Engineer: The target is a thioredoxin-dependent peroxiredoxin from Actinomycetota: MSIRLEPGDTAPDFTLTDDTGAPVSLADFHGRKVILYAYPKAMTPGCTTQACDFTESLDRLQGEGYDVVGVSPDSPASLAKFRERDHLTIRLLSDPDKAMLTAYGAFGEKKNYGKVVQGVIRSTFVVDEAGKIANAWYNVKATGHVAKLRRDLGLD

The starting binder is a nanobody of 122 residues: QVQLVESGGGLVQAGASLRLSCAASGSEFNSRNSLVGWYRQAPGKQRELVAAIFNRNGATNYADSVKGRFTISRDRAKNMVYLQMNSLKPEDTAVYYCNFYLFGAKSQGQSWGQGTQVTVSS

A model of the two together, with the target as the first chain:
Amino acid sequence: MSIRLEPGDTAPDFTLTDDTGAPVSLADFHGRKVILYAYPKAMTPGCTTQACDFTESLDRLQGEGYDVVGVSPDSPASLAKFRERDHLTIRLLSDPDKAMLTAYGAFGEKKNYGKVVQGVIRSTFVVDEAGKIANAWYNVKATGHVAKLRRDLGLD
Amino acid sequence: QVQLVESGGGLVQAGASLRLSCAASGSEFNSRNSLVGWYRQAPGKQRELVAAIFNRNGATNYADSVKGRFTISRDRAKNMVYLQMNSLKPEDTAVYYCNFYLFGAKSQGQSWGQGTQVTVSS
């Protein structure tokens, strides 16, 4: 049995520190749509591909009314290095104790070489203008994710 | 607002058991769209998830290091959450915190207790 969010659920609230040290909460996005995505670890190949793809699509997504926010257990300092190294323009939030990730069902049991372990589950959520989950995708692939997300949202 | 008070910590020998209790007050503690859990923090370490239970469906989440040894449970009638800790190891030494996470966009959704110390000697 797994923690999972479903469309229509009230999105779990949070206040997390971004890579500049500033507090960012879910309430900051009230009145707008936001894509929240969970990834395991900054500056690894898959997570870099995903973040770069989101950065590349950011203007178009914002034009469609979506903000983009990435969440990982990395420290704010590590996220700042990630932004600088890979020229990222999306929001990057730090959840070092994984409380927010756990509440979203993005941290929990996963298979690693046939063994069940605890880890960050690569996930993407769309939170609507009223703070409700519009979409929740778990176990997403890093490669090609943003293109698939745009198709699933009916954007092109 | 939910208030949380932990109890049951102490000094024990390796291999012993302890049961931590978290007493909650507040009207929202039994909300179906909430997560109750135990976290721990050892000196110099990041606070980490130990165990959590999702109130909607009873789903649980355990850290790999405690799976099979620790069990989270709750008593809805008494507004209590428990952590049964068996086969304790020196590595389990930490301050243990109860956490309540209420889902919603309008306010900070987390409440934390003050913590209870668990010390496991070898």

How does it sit on the target?

Analyst: All the structures and binding effects we discuss are computed predictions rather than measurements. Numbering runs sequentially along each chain, not by an antibody scheme.

The binder's CDR2 lies over the target's N-terminal M1, S2 and I3, with binder R56 forming a salt bridge to target D9. L35 in CDR1 and Y101 and F103 in CDR3 cover a largely nonpolar patch that includes target I3, P12 and A103. The framework takes part too, with R47 and K67 pairing with target D97 and E109.

Engineer: The first round makes the binder mutations L35F and F54M. Is that an upgrade or a downgrade?

Analyst: A large predicted downgrade. L35 rests against target I3, T102 and A103, and F54 in CDR2 also touches I3. With both changed, the binder cannot be placed reliably. A bulkier ring at 35 may crowd the patch, or methionine may cover I3 less well, but their effects can't be separated.

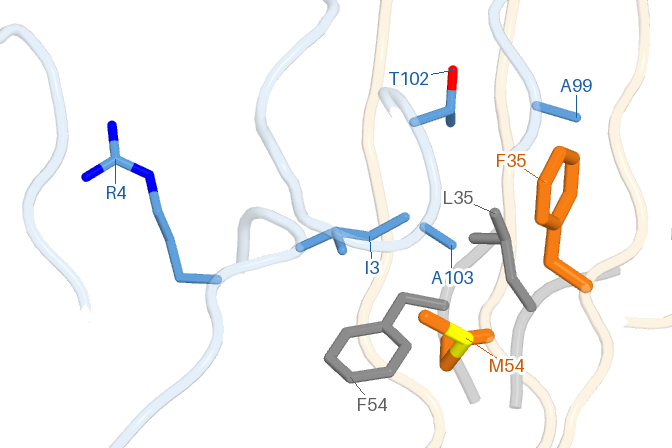
Binder mutations L35F and F54M near target I3, T102 and A103, with old side chains gray, new ones orange and target residues blue. Here and below, any dashes link polar atoms that lie close in one sampled model; only those that persist from model to model count as bonds in the text.

Engineer: Back on the starting design, how does S107G affect recognition of the target?

Analyst: Predicted recognition improves greatly, and this becomes the running best. The CDR3 serine only grazes target D13, and glycine grazes D13 and T15, so contacts hardly explain the gain. Glycine may let the loop adopt a more comfortable shape.

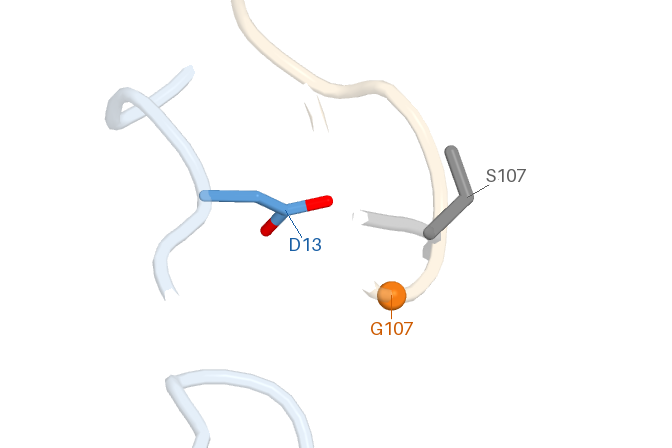
Binder mutation S107G beside target D13.

Engineer: Building on that, choose a label for A59Y with G107W: beneficial, detrimental or neutral.

Analyst: Strongly detrimental in the prediction. A59 in CDR2 sits against target M1 and S2, and binder G107 lies close to target D13. With large aromatics at both sites, no dependable binding arrangement emerges. Crowding at either could be responsible.

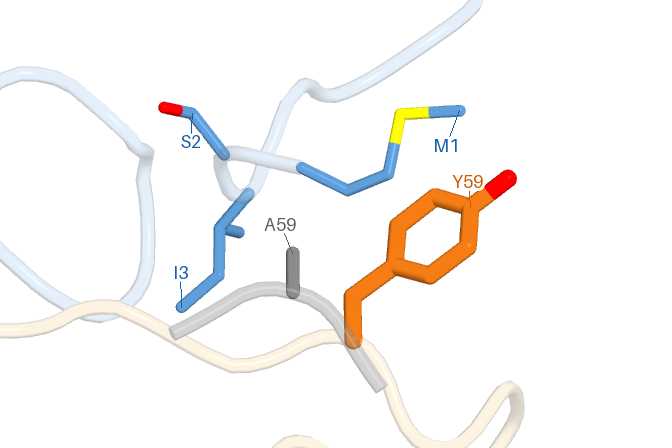
Binder mutation A59Y beside target M1, S2 and I3.

Engineer: Does G107L alone improve affinity?

Analyst: No, predicted affinity drops sharply. Glycine's light touch on target D13 and T15 gives way to an uncertain placement of the whole binder. With glycine ahead of both serine and leucine, I infer that this loop position benefits from small size or backbone freedom.

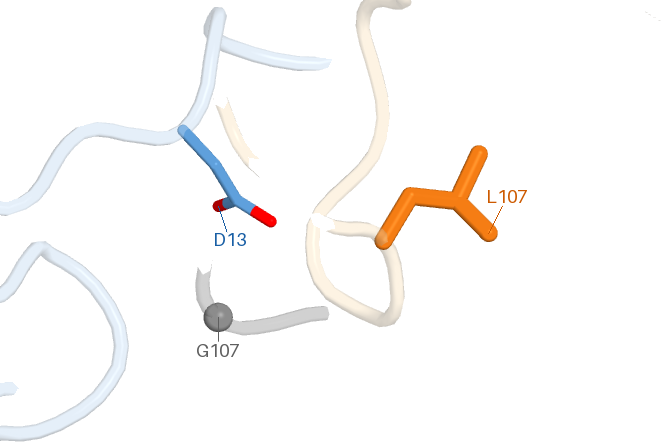
The G107L variant laid onto the earlier design's pose, beside target D13.

Engineer: Is binding enhanced by F54L?

Analyst: No, predicted binding is diminished. Leucine still touches target I3. Binder A59 now reaches I3 too, and binder T60 gains a backbone hydrogen bond with target M1, while framework Q46 loses target P96. The smaller side chain seems to let CDR2 resettle, without the new contacts making up for the ring.

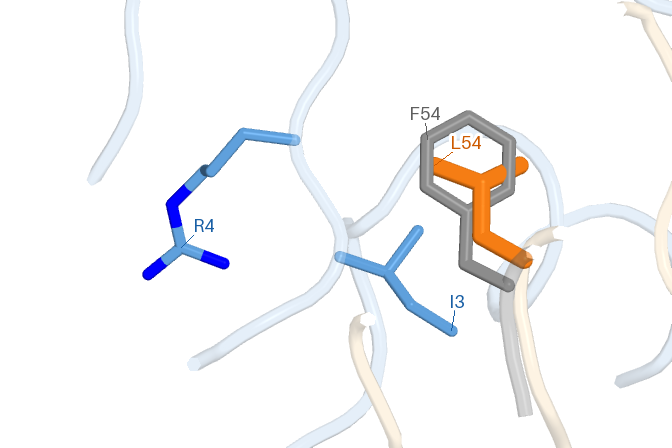
Binder mutation F54L beside target I3 and R4.

Engineer: Is F103R an upgrade or a downgrade?

Analyst: A severe downgrade, as modelled. In the running best, this CDR3 phenylalanine nestles among target L5, P12 and A103. Arginine leaves the complex without a trustworthy structure, plausibly because it brings a charge into a nonpolar patch.

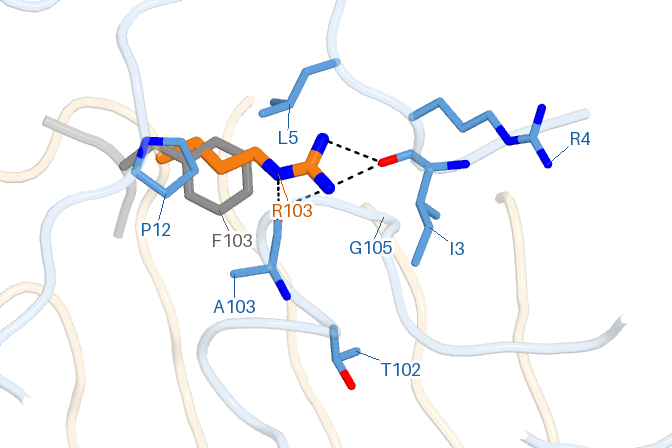
Binder mutation F103R near target L5, P12 and A103.

Engineer: What does F103V do to recognition?

Analyst: Predicted recognition suffers badly, and again the binder's position is uncertain. Valine is nonpolar but probably too short to span target L5, P12 and A103. Together, the two rounds suggest that the ring's size and shape matter along with its hydrophobicity.

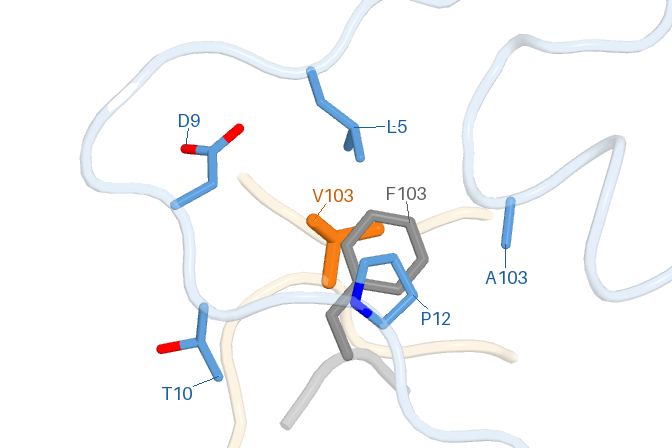
Binder mutation F103V near target L5, P12 and A103.

Engineer: Which label fits R56F?

Analyst: Detrimental, by a wide computed margin. Phenylalanine cannot replace the salt bridge from this CDR2 arginine to target D9, and no convincing complex is found. That acidic spot likely favors a positive partner.

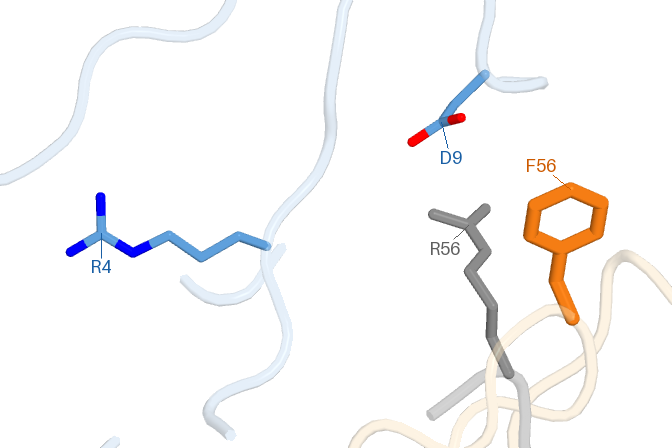
Binder mutation R56F near target R4 and D9.

Engineer: Do Y101E and A105I together improve affinity?

Analyst: No, expected affinity falls steeply. In CDR3, Y101 lies against target P12, D13, A99, M100 and A103 and hydrogen-bonds to the D13 backbone, while the backbone of A105 also bonds to D13. The variant has no reliable placement. Putting a carboxylate on a mostly nonpolar surface beside an aspartate is a plausible cause, but A105I may contribute.

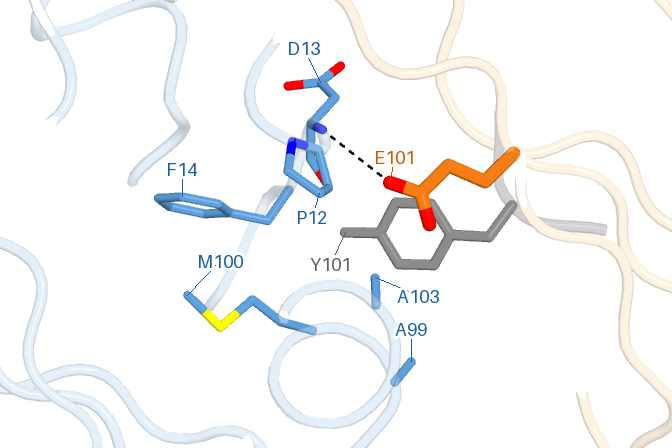
Binder mutation Y101E among target P12, D13, A99, M100 and A103.

Engineer: Does N57L enhance binding?

Analyst: No, it is predicted to be greatly diminished. N57 in CDR2 touches target M1, and with leucine the binding arrangement becomes unclear. That contact doesn't explain the loss, since leucine ought to suit a methionine neighbour. Asparagine may instead support the loop's turn.

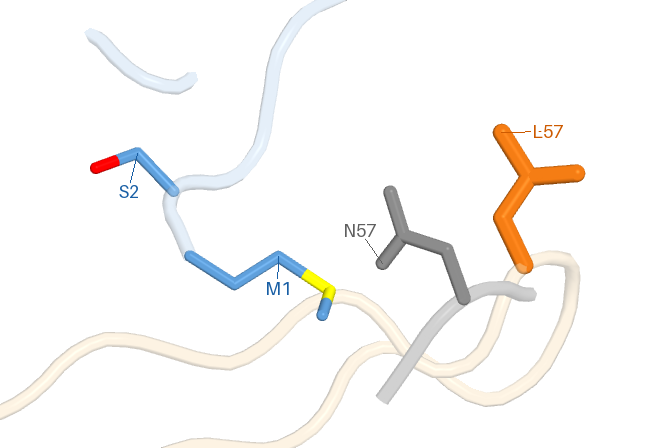
Binder mutation N57L beside target M1 and S2.

Engineer: And F54I, upgrade or downgrade?

Analyst: A large predicted downgrade. Isoleucine keeps contact with target I3 and brings the same gains and loss as leucine did, but binder A59 also loses target S2. Neither aliphatic replacement matches phenylalanine, which suggests that its flat ring fits here better.

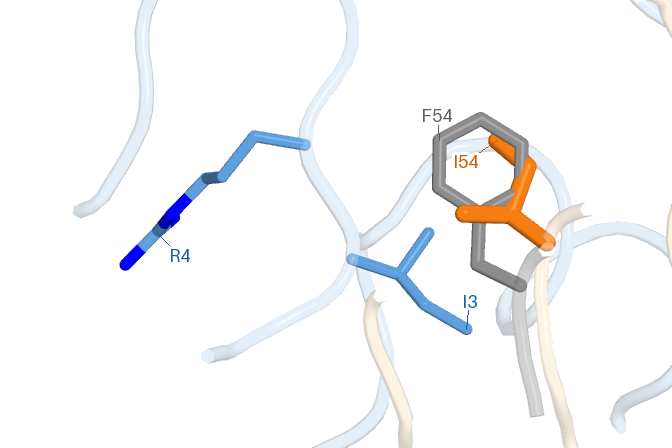
Binder mutation F54I beside target I3 and R4.

Engineer: How does recognition respond to N61Y?

Analyst: It suffers greatly in the prediction. N61 in CDR2 hydrogen-bonds to target Q118 and the backbone of target F107. With tyrosine, the binder sits differently, and the new ring meets target M43, T44 and P45 and bonds to R85. Tyrosine probably cannot fit the compact polar site that asparagine occupies, and fresh contacts elsewhere need not mean progress.

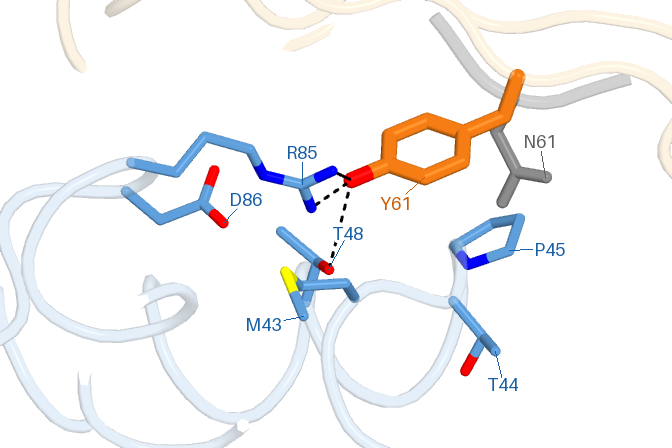
Binder mutation N61Y near target M43, T44, P45 and R85, with the old binder laid onto the new pose.

Engineer: Is R56K with K106Y beneficial, detrimental or neutral?

Analyst: Beneficial, as computed, and both join S107G in the running best. Lysine at 56 preserves the salt bridge to target D9. In CDR3, K106 only brushes target D13, whereas tyrosine settles against target L26 and A27. Binder A59 also picks up target I3, and binder F103 picks up target T10. The added aromatic contact is an appealing explanation, but neither mutation is tested alone.

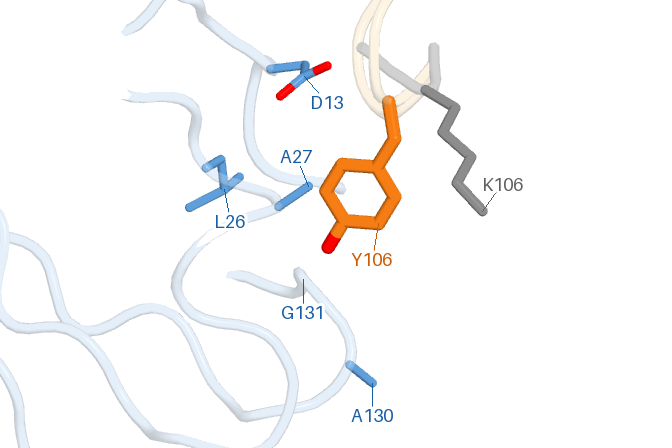
Binder mutation K106Y near target D13, L26 and A27.

Engineer: Does adding G104I improve affinity?

Analyst: Yes, predicted affinity improves, so it is carried forward. This CDR3 residue's backbone hydrogen bond moves from the backbone of target A11 to that of D13. Binder A105 now meets target G131, and Y106 gains contact with target A130 and a bond to the G131 backbone. The previous round's extra contacts with I3 and T10 disappear. Isoleucine seems to act by repositioning the loop, since its own contact is through the backbone.

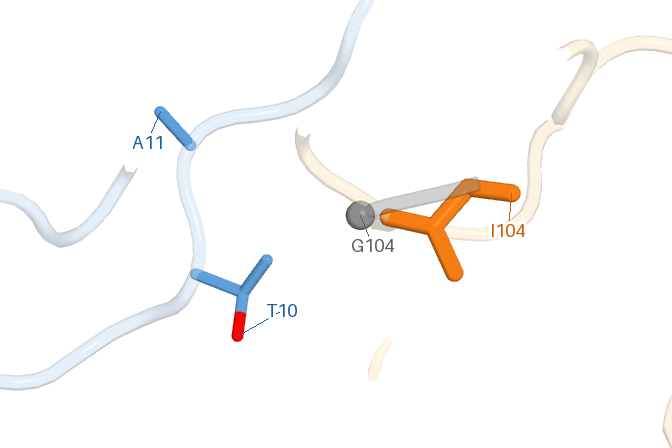
Binder mutation G104I near target T10 and A11.

Engineer: Is binding enhanced by Y106F?

Analyst: No, predicted binding is essentially unaltered, and the running best keeps tyrosine. Phenylalanine retains the contacts with target L26, A27, H30, A130 and G131 but loses the hydrogen bonds to the E129 and G131 backbones. The ring apparently does most of the work, with the hydroxyl perhaps just trading bonds to water for bonds to the target.

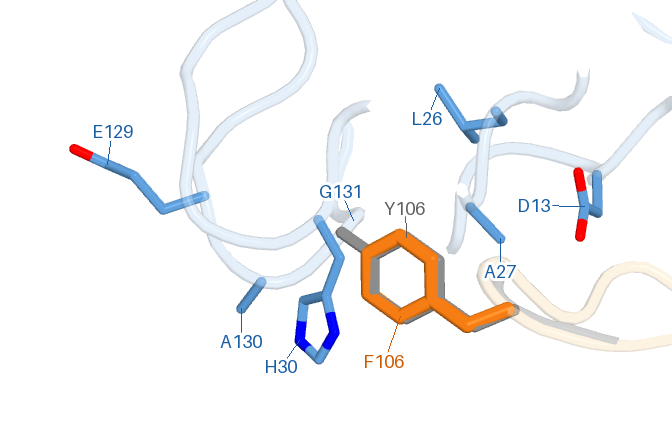
Binder mutation Y106F among target L26, A27, H30, E129, A130 and G131.

Engineer: Is Y101F with Y106R an upgrade or a downgrade?

Analyst: A major downgrade in the prediction. Binder F101 touches target P12, D13 and A103, but loses A99, M100 and the hydrogen bond to the D13 backbone. Binder R106 touches and bonds to target H30, giving up the tyrosine's other partners. Binder A105 also loses target G131, and the backbone of binder G107 loses its bond to D13. CDR3 appears to loosen broadly, and either mutation could be responsible.

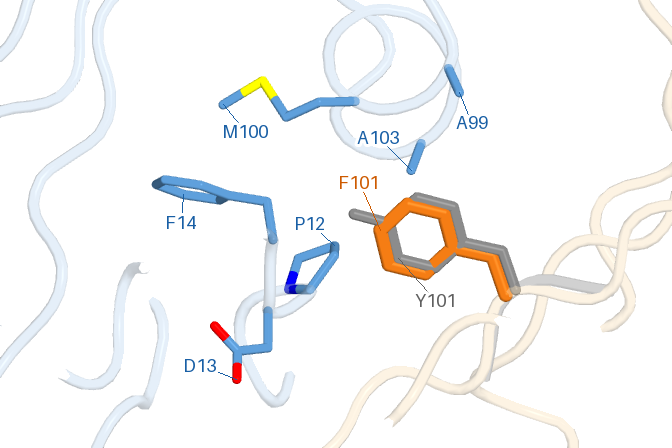
Binder mutation Y101F among target P12, D13, A99, M100 and A103.

Engineer: What do A59H and G107N do to recognition?

Analyst: Predicted recognition suffers. Histidine keeps contact with target M1 and bonds to the S2 backbone, while asparagine keeps glycine's backbone bond to target D13. Binder Y106 gains a bond to the backbone of target D128. However, binder F103, I104 and A105 lose their links to target L5, D13 and G131, respectively. Those losses may outweigh the new bonds, though I can't assign them to one mutation.

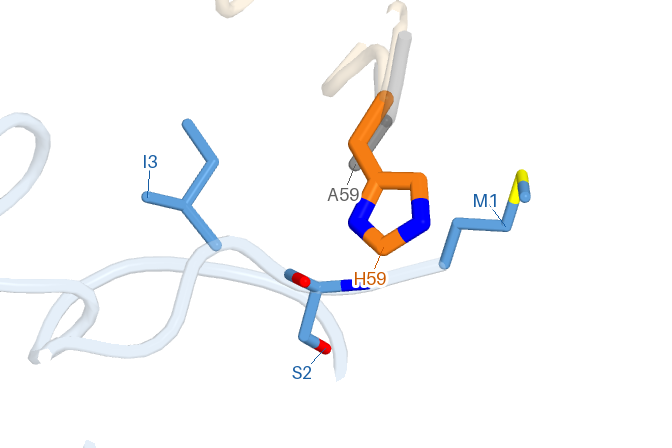
Binder mutation A59H beside target M1, S2 and I3.

Engineer: Which design is best overall?

Analyst: The one carrying R56K, G104I, K106Y and S107G. It has a confidently modelled interface and is predicted to bind far better than the start.

Its sequence is: QVQLVESGGGLVQAGASLRLSCAASGSEFNSRNSLVGWYRQAPGKQRELVAAIFNKNGATNYADSVKGRFTISRDRAKNMVYLQMNSLKPEDTAVYYCNFYLFIAYGQGQSWGQGTQVTVSS

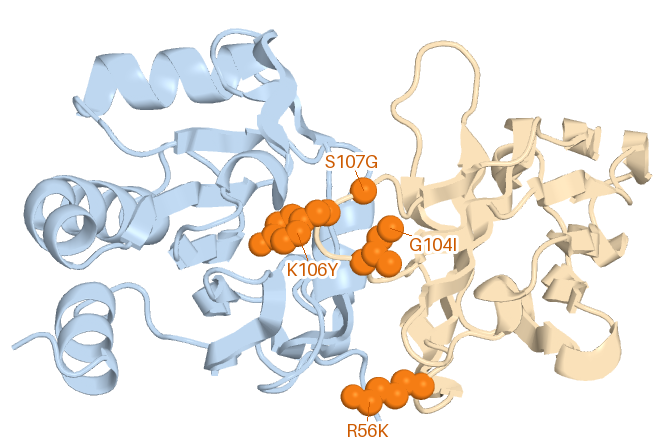
The whole final complex, with the target pale blue, the binder pale orange and side chains that differ from the start as orange spheres.

Engineer: So what does this target want from a binder?

Analyst: The predictions favor aromatic rings on its nonpolar patches: binder F54 on target I3, F103 among target L5, P12 and A103, and Y101 between target P12 and the helix bearing A99 and M100. At binder position 106, tyrosine or phenylalanine serves against target L26, A27 and H30.

They also favor a positive side chain at binder position 56 facing target D9, and asparagine at 57 and 61. In CDR3, isoleucine at 104 and glycine at 107 are preferred, and both backbones bond to target D13. Binder L35 and A59 are sensible to keep, though they change only alongside other mutations, and the framework salt bridges persist untested.

The predictions argue against replacing the rings at 54 and 103 with smaller aliphatic groups, putting charge on the nonpolar patches, removing the partner for D9, or adding bulk at 61 or 107.